How does a protein grip an exposed β-strand edge, where backbone groups need hydrogen-bond partners and the surrounding side chains range from aromatic to acidic? That is the problem posed by this site on the chemotaxis protein methyltransferase CheR from Sandaracinus amylolyticus, and the binder is a nanobody. All structures and outcomes here are computed, not measured, so real binding may differ.

Target sequence: MTIVVIEDHADSLEMICEVLELRGLVAHGFSSGAAAWAAIAQSAPDVVMTDLRMGTMSGIELAKLVRNEPSLDGVALVALSGDVPELQRHQSDGLFDMLLAKPVDLVELPQRLEALRGRRAARVVDR

Starting nanobody: QVQLQESGGGLVQAGGSLTLSCAVSGLTVSTYTMGWFRQAPGKEREFVAAILANSDTTYYTDSVKGRFTISRDNAKNTVFLQMNSLKPEDTAVYYCAAARRFIDTDSGVTLGKAYWGQGTQVTVSS

Modelled complex:
């Protein structure tokens, strides 16, 4: 399972990617949405996990790019934010498959992402 | 046991070409991010090129873009670095690396904990 992680704070990005790797997952970390989009568009990951607030391209803009690309319809999207009201504004718009408040529970994160990927793949096939 | 063995280094004149190879055993090159790094005498090891796990997506440091090409042959479990238009500043020991993570930040590309080869010397004379 391949996970793209986007987080503009380098220490947080490295910590998240290390936890995913220790659970046997492939992690591709980016500090910018534009760099992440270039990778995602070339090869679809299983999950994209993005901070909502980033400098040049927001997590919202990135998520819209993914959802506007039919070849990426199977990609699960996860939002990260320290701003709980911002997360709640996206609960029903269909953009994200999971919303995570910061700080992220790193102990349970890998299992939650694996379960989410399974549910997303099943929904796409069922349609 | 994981082993990465580089070959193909040598002495070449500026403007010349070399192909480096990295023969890998103990892991599958298609499921790992494979990278080339280099270290010149008295300098820190620096990122050169990578090809991502489970993907054909490639990355290059700015100074080698358009001159170097990373590729892999999954059947031979081997990674290559084609180096064209070589310059004296390309002189270094070149290392092959394999990792489960790839991190791209403003500070550069890192692979975190990786398996490393022993290195192959590339010397470009002016």
């Amino acid at each position: 399972m391949t996970i793209v992680v986007i987080e503009d704070h380098a220490d947080s990005l490295e910590m998240i990617c290390e936890v995913l790797e220790l659970r046997g997952l492939v992690a591709h970390g980016f500090s910018s949405g534009a760099a992440a989009w270039a990778a995602i568009a070339q090869s679809a990951p299983d999950v994209v996990m993005t901070d909502l607030r980033m400098g040049t391209m927001s997590g919202i803009e990135l998520a819209k790019l993914v959802r506007n690309e039919p070849s990426l319809d199977g990609v699960a999207l996860v939002a990260l934010s320290g701003d709980v009201p911002e997360l709640q504004r996206h609960q029903s718009d269909g953009l994200f498959d999971m919303l995570l408040a910061k700080p992220v529970d790193l102990v349970e994160l890998p299992q939650r992402l694996e379960a989410l990927r399974g549910r997303r793949a099943a929904r796409v096939v069922d349609r | 046991q994981v082993q990465l063995q580089e070959s193909g280094g040598g002495l070449v004149q500026a403007g010349g070409s070399l192909t480096l190879s990295c023969a890998v055993s103990g892991l599958t090159v298609s499921t790992y991010t494979m990278g080339w790094f280099r270290q010149a005498p008295g300098k820190e090891r620096e990122f050169v090129a990578a090809i991502l796990a489970n993907s054909d997506t490639t990355y290059y440091t700015d100074s080698v873009k358009g001159r170097f090409t990373i590729s892999r042959d999954n059947a031979k479990n081997t990674v290559f670095l084609q180096m064209n238009s070589l310059k004296p500043e390309d002189t270094a020991v070149y290392y092959c690396a394999a990792a489960r993570r790839f991190i791209d930040t403003d500070s550069g590309v890192t692979l975190g904990k990786a398996y490393w080869g022993q290195g192959t010397q590339v010397t470009v004379s002016s």

Numbering is sequential along each chain, not by an antibody scheme. At the start, the binder's CDR3 loop pairs its backbone with the target's Ala27, Gly29 and Ser31, while CDR2 touches the target's Thr2, Val26, His28 and Phe30. Each candidate is made from the parent sequence, meaning the best design so far.

What happens when Y59L trades an aromatic ring in CDR2 for leucine? Predicted binding is improved, and the mutation is kept. Leu59 rests against the target's Phe30 as tyrosine did, but the binder's Thr57 and Thr58 gain hydrogen bonds to the target's Ala39 and Gln42. The smaller residue may let the loop settle against that helix.

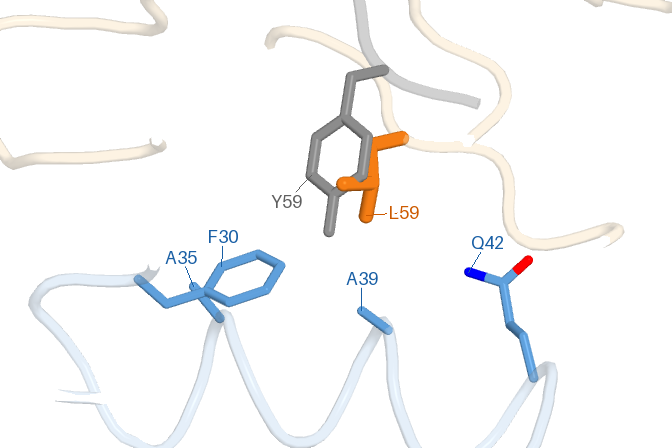
Y59L, with the old side chain in gray, the new one in orange, and target residues Phe30, Ala35, Ala39 and Gln42 in blue. Throughout, dashed lines are the polar contacts of just the one model drawn; the discussion ignores those that don't recur across predictions.

How does L52F fare, adding a ring nearby? It reduces predicted binding. Leu52 touches the target's His28, and phenylalanine reaches Phe30 as well. However, the binder's Phe102 loses contact with that same ring and Thr57 loses its hydrogen bond, suggesting that the bulk displaces neighbors.

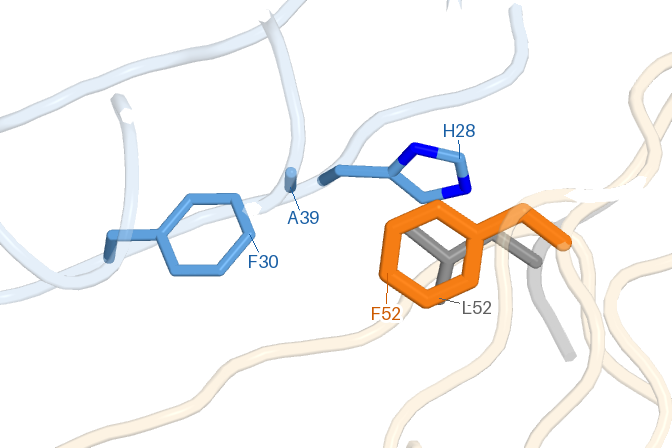
L52F beside target residues His28, Phe30 and Ala39.

And tyrosine there, with L52Y? Predicted binding is sharply reduced. No reliable complex emerges, so there are no contacts to interpret. Both rings may be too large here, and Leu52 stays.

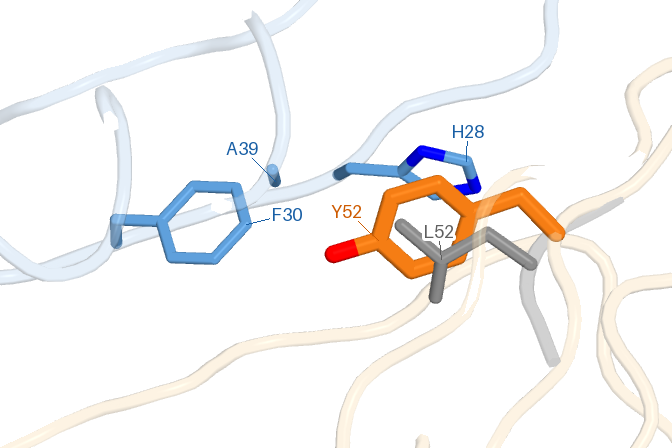
L52Y beside target residues His28, Phe30 and Ala39.

What does D104A do by removing a charge from CDR3? It leaves predicted binding essentially unchanged and is not adopted. The hydrogen bonds to the target's Gly29 and Ser31 come from the backbone, so alanine keeps them, and it still touches the target's Phe30.

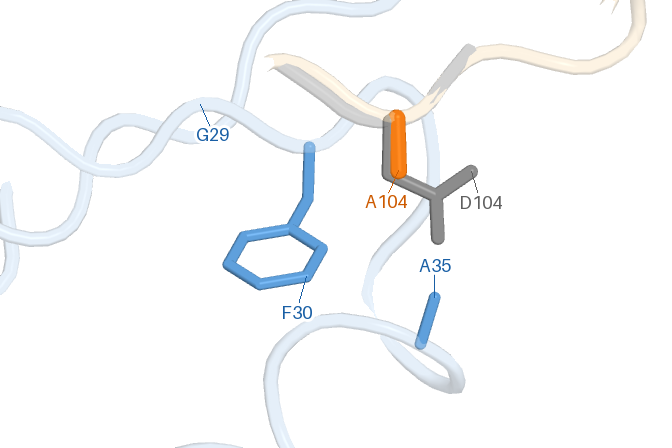
D104A with the target's Gly29, Phe30 and Ala35.

What if L59Q makes position 59 polar? Predicted binding is about the same, so Leu59 remains. Glutamine only grazes the target's Phe30, which hints that the earlier gain owed more to removing tyrosine than to leucine's own packing.

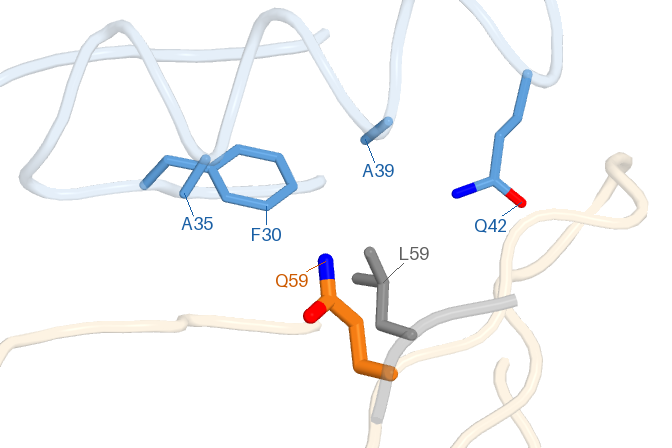
L59Q near the target's Phe30, Ala35, Ala39 and Gln42.

Does adding a hydroxyl with A53S matter? Predicted binding is effectively unchanged, and Ala53 stays. Serine exchanges packing against the target's Val26 for hydrogen bonds to its His28, while the binder's Phe102 loses a backbone bond to the target's Ala27. Gains and losses may cancel.

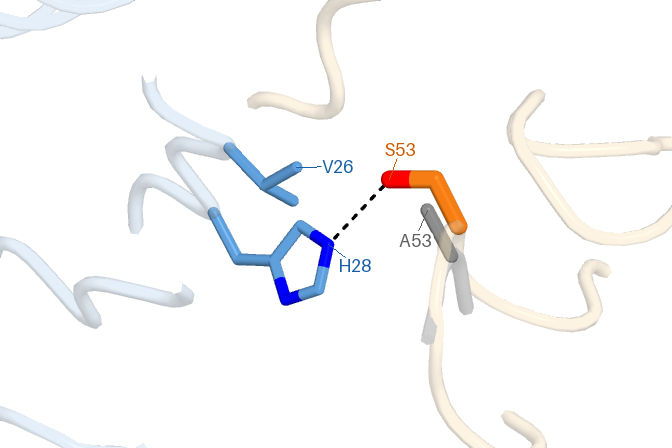
A53S with target residues Val26 and His28.

How does leucine compare with threonine in T57L? This candidate has reduced predicted binding. Leucine still lies against the target's Ala39 and Gln42, but lacks the hydroxyl that bonded to the Ala39 backbone. The binder's Thr58 loses its hydrogen bond too, and packing alone apparently cannot compensate.

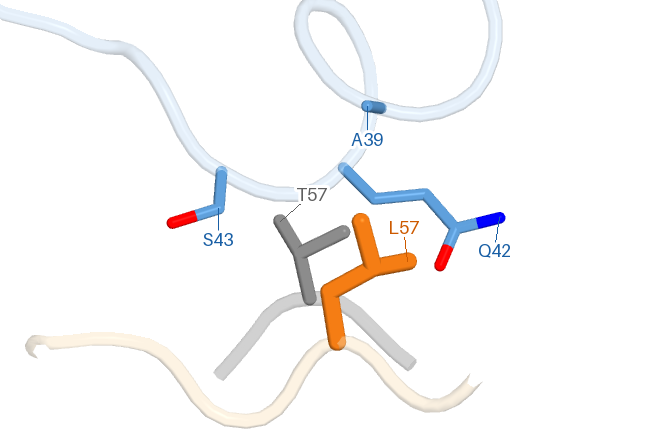
T57L against the target's Ala39, Gln42 and Ser43.

What about histidine at that spot, T57H? Predicted binding is improved, and His57 joins the parent sequence. It also gives up the bond to the target's Ala39, but extends its packing to Ala38 and hydrogen-bonds to Gln42 on the same helix. The binder's Asp56 gains a backbone bond to the target's Ser43. A compact polar ring plausibly suits this mix of methyl groups and an amide.

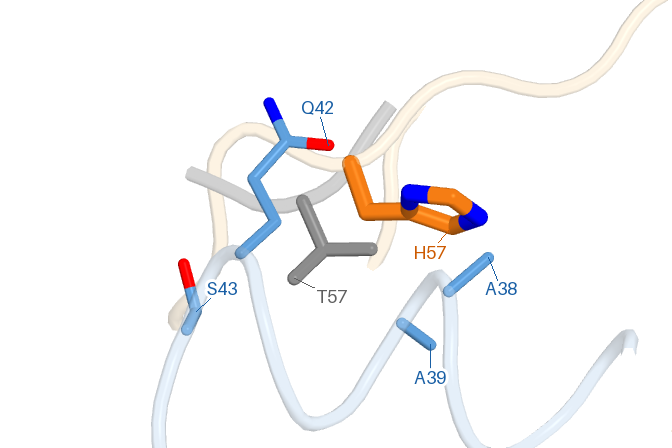
T57H against the target's Ala38, Ala39, Gln42 and Ser43.

What follows when G112S gives a CDR3 glycine a side chain? Predicted binding is greatly reduced. Glycine only brushes the target's Glu21 and serine its Glu14, so direct contacts explain little. The binder's Arg100 loses its packing against the target's Val26, perhaps because the loop needs a shape that glycine adopts more easily.

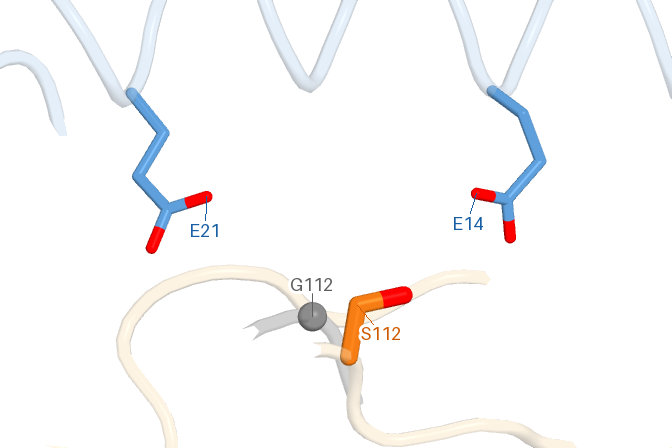
G112S near target residues Glu14 and Glu21.

How does the strand-pairing segment respond to F102R? With strongly reduced predicted binding and no dependable docked structure. Phe102 lies against the target's His28 and Phe30 while its backbone bonds to the strand. Burying a charge there is probably costly, despite the target's nearby glutamates.

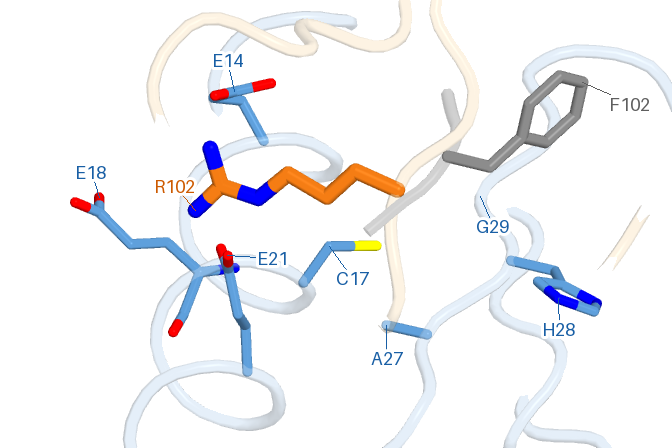
F102R laid onto the parent's pose, with target residues including Glu21, Ala27, His28 and Gly29.

What does lengthening a CDR2 acid with D56E achieve? Predicted binding is roughly unchanged, so Asp56 is retained. Of its backbone hydrogen bonds to the target's Gln42 and Ser43, glutamate keeps the second, which appears sufficient.

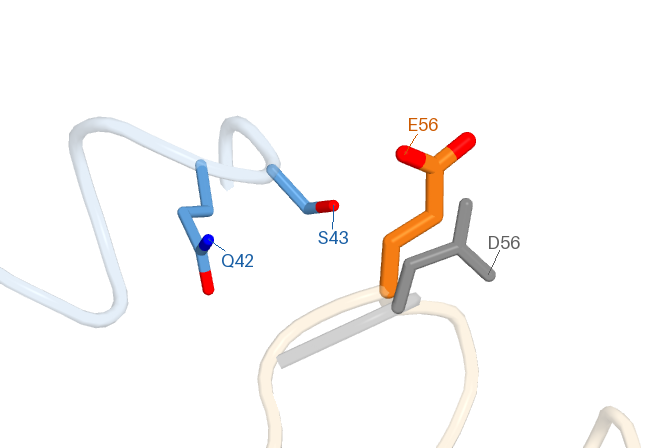
D56E beside the target's Gln42 and Ser43.

And removing that side chain with D56G? Here predicted binding is heavily reduced. Both backbone bonds disappear, as does the bond from the binder's Ser55 to the target's Ser43. Glycine may leave the turn too flexible to hold these groups in place.

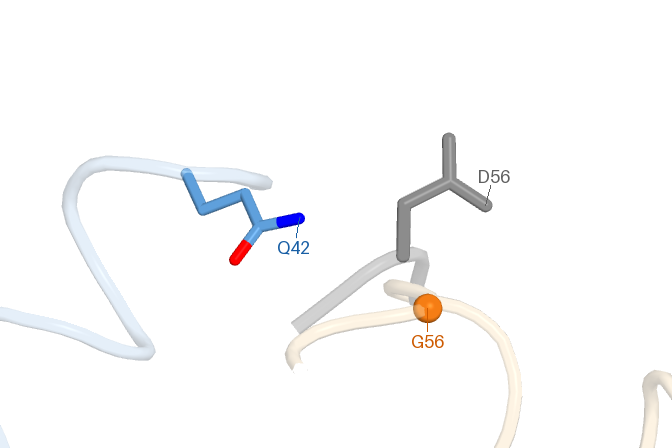
D56G beside the target's Gln42.

What comes of a small branched residue in H57V? A large reduction in predicted binding. Valine touches the target's Ala39, Gln42 and Ser43, but misses Ala38 and lacks histidine's bond to Gln42. The binder's Ser55 and Asp56 also let go of the target's Ser43, so the loss seems to spread along the loop.

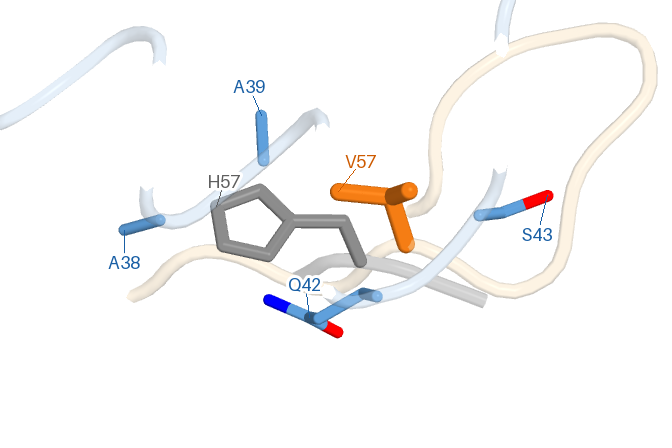
H57V with target residues Ala38, Ala39, Gln42 and Ser43.

How does a larger ring compare, in H57W? Predicted binding is reduced, though less than with valine. Tryptophan covers the same three target residues as histidine, but its bond to Gln42 now involves backbone, and the binder's Asp56 loses its bond to the target's Ser43. Histidine seems to balance size and polarity best among the residues tried.

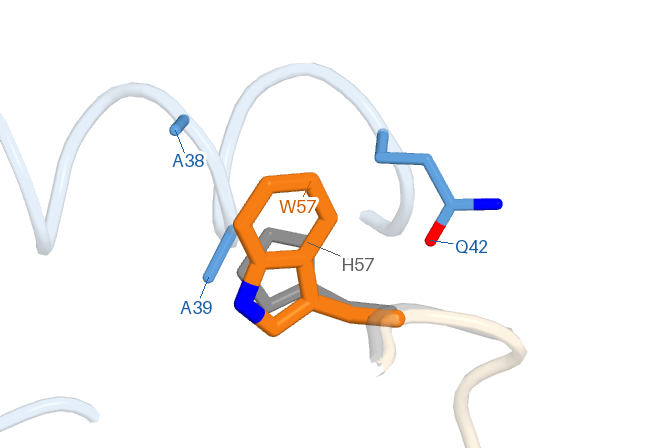
H57W with target residues Ala38, Ala39 and Gln42.

What if F102M replaces the CDR3 ring with a flexible nonpolar chain? This improves predicted binding, and Met102 is carried forward. It keeps the backbone bonds to the target's Ala27 and Gly29 and the contact with His28, while losing the one with Phe30. The contacts do not explain the gain, though methionine may fit with less strain.

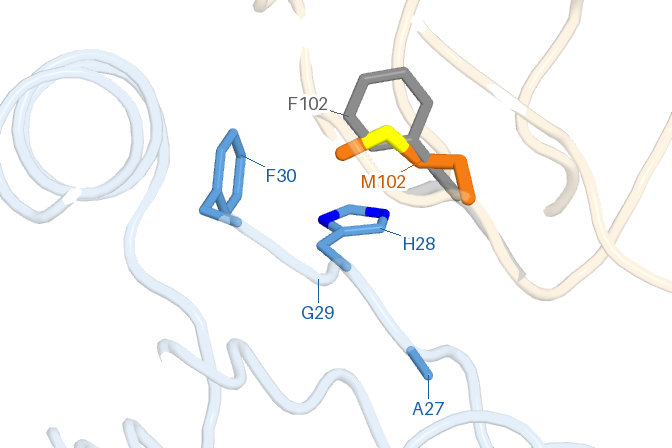
F102M along the target's Ala27, His28, Gly29 and Phe30.

How does an acid of similar length behave, in M102E? Predicted binding is severely reduced, and the nanobody can no longer be placed with confidence. Together with the arginine result, this suggests that charge of either sign is unwelcome at position 102.

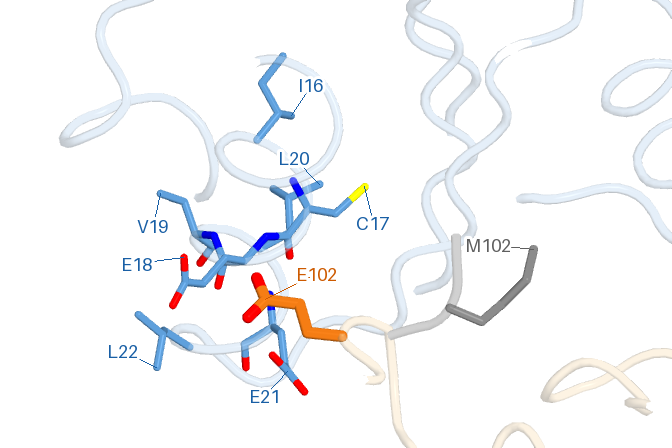
M102E laid onto the parent's pose, with target residues including Cys17, Glu18 and Glu21.

What does S55M do at the CDR2 turn? It leaves predicted binding about unchanged, and the parent sequence stands. Methionine trades serine's hydrogen bond to the target's Ser43 for packing against that residue and the target's Thr2, Val4, His28 and Ala39. The wider contact may only repay the lost bond.

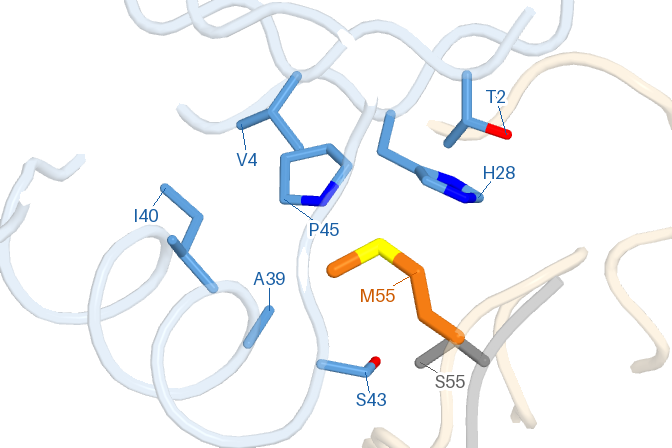
S55M among target residues including Thr2, Val4, His28, Ala39 and Ser43.

The best design is Y59L+T57H+F102M, whose predicted binding is greatly improved over the start, with a confidently modelled interface.

Final nanobody: QVQLQESGGGLVQAGGSLTLSCAVSGLTVSTYTMGWFRQAPGKEREFVAAILANSDHTLYTDSVKGRFTISRDNAKNTVFLQMNSLKPEDTAVYYCAAARRMIDTDSGVTLGKAYWGQGTQVTVSS

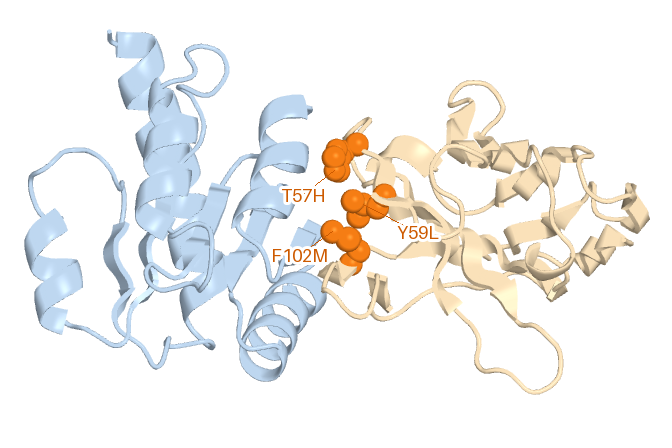
The final complex, with the target in pale blue, the binder in pale orange and the mutated side chains as orange spheres.

So what does this target want? The predictions favor a CDR3 that pairs with the target's strand through the backbone of positions 100, 102 and 104. Position 102 does best with a flexible nonpolar side chain, while 104 accepts aspartate or alanine. Alongside, the binder's Arg101 forms a salt bridge with the target's Glu21, and Ile103 lies against the target's Leu13, Glu14 and Cys17, though no candidate tests either position.

In CDR2, the predictions favor histidine at 57, where it both packs and hydrogen-bonds, leucine at 52, and leucine or glutamine over tyrosine at 59. Positions 53 and 55 allow some exchange between packing and polar contacts. The changes they argue against are aromatic rings at 52, glycine at 56, leucine, valine or tryptophan at 57, a charge at 102, and serine in place of Gly112.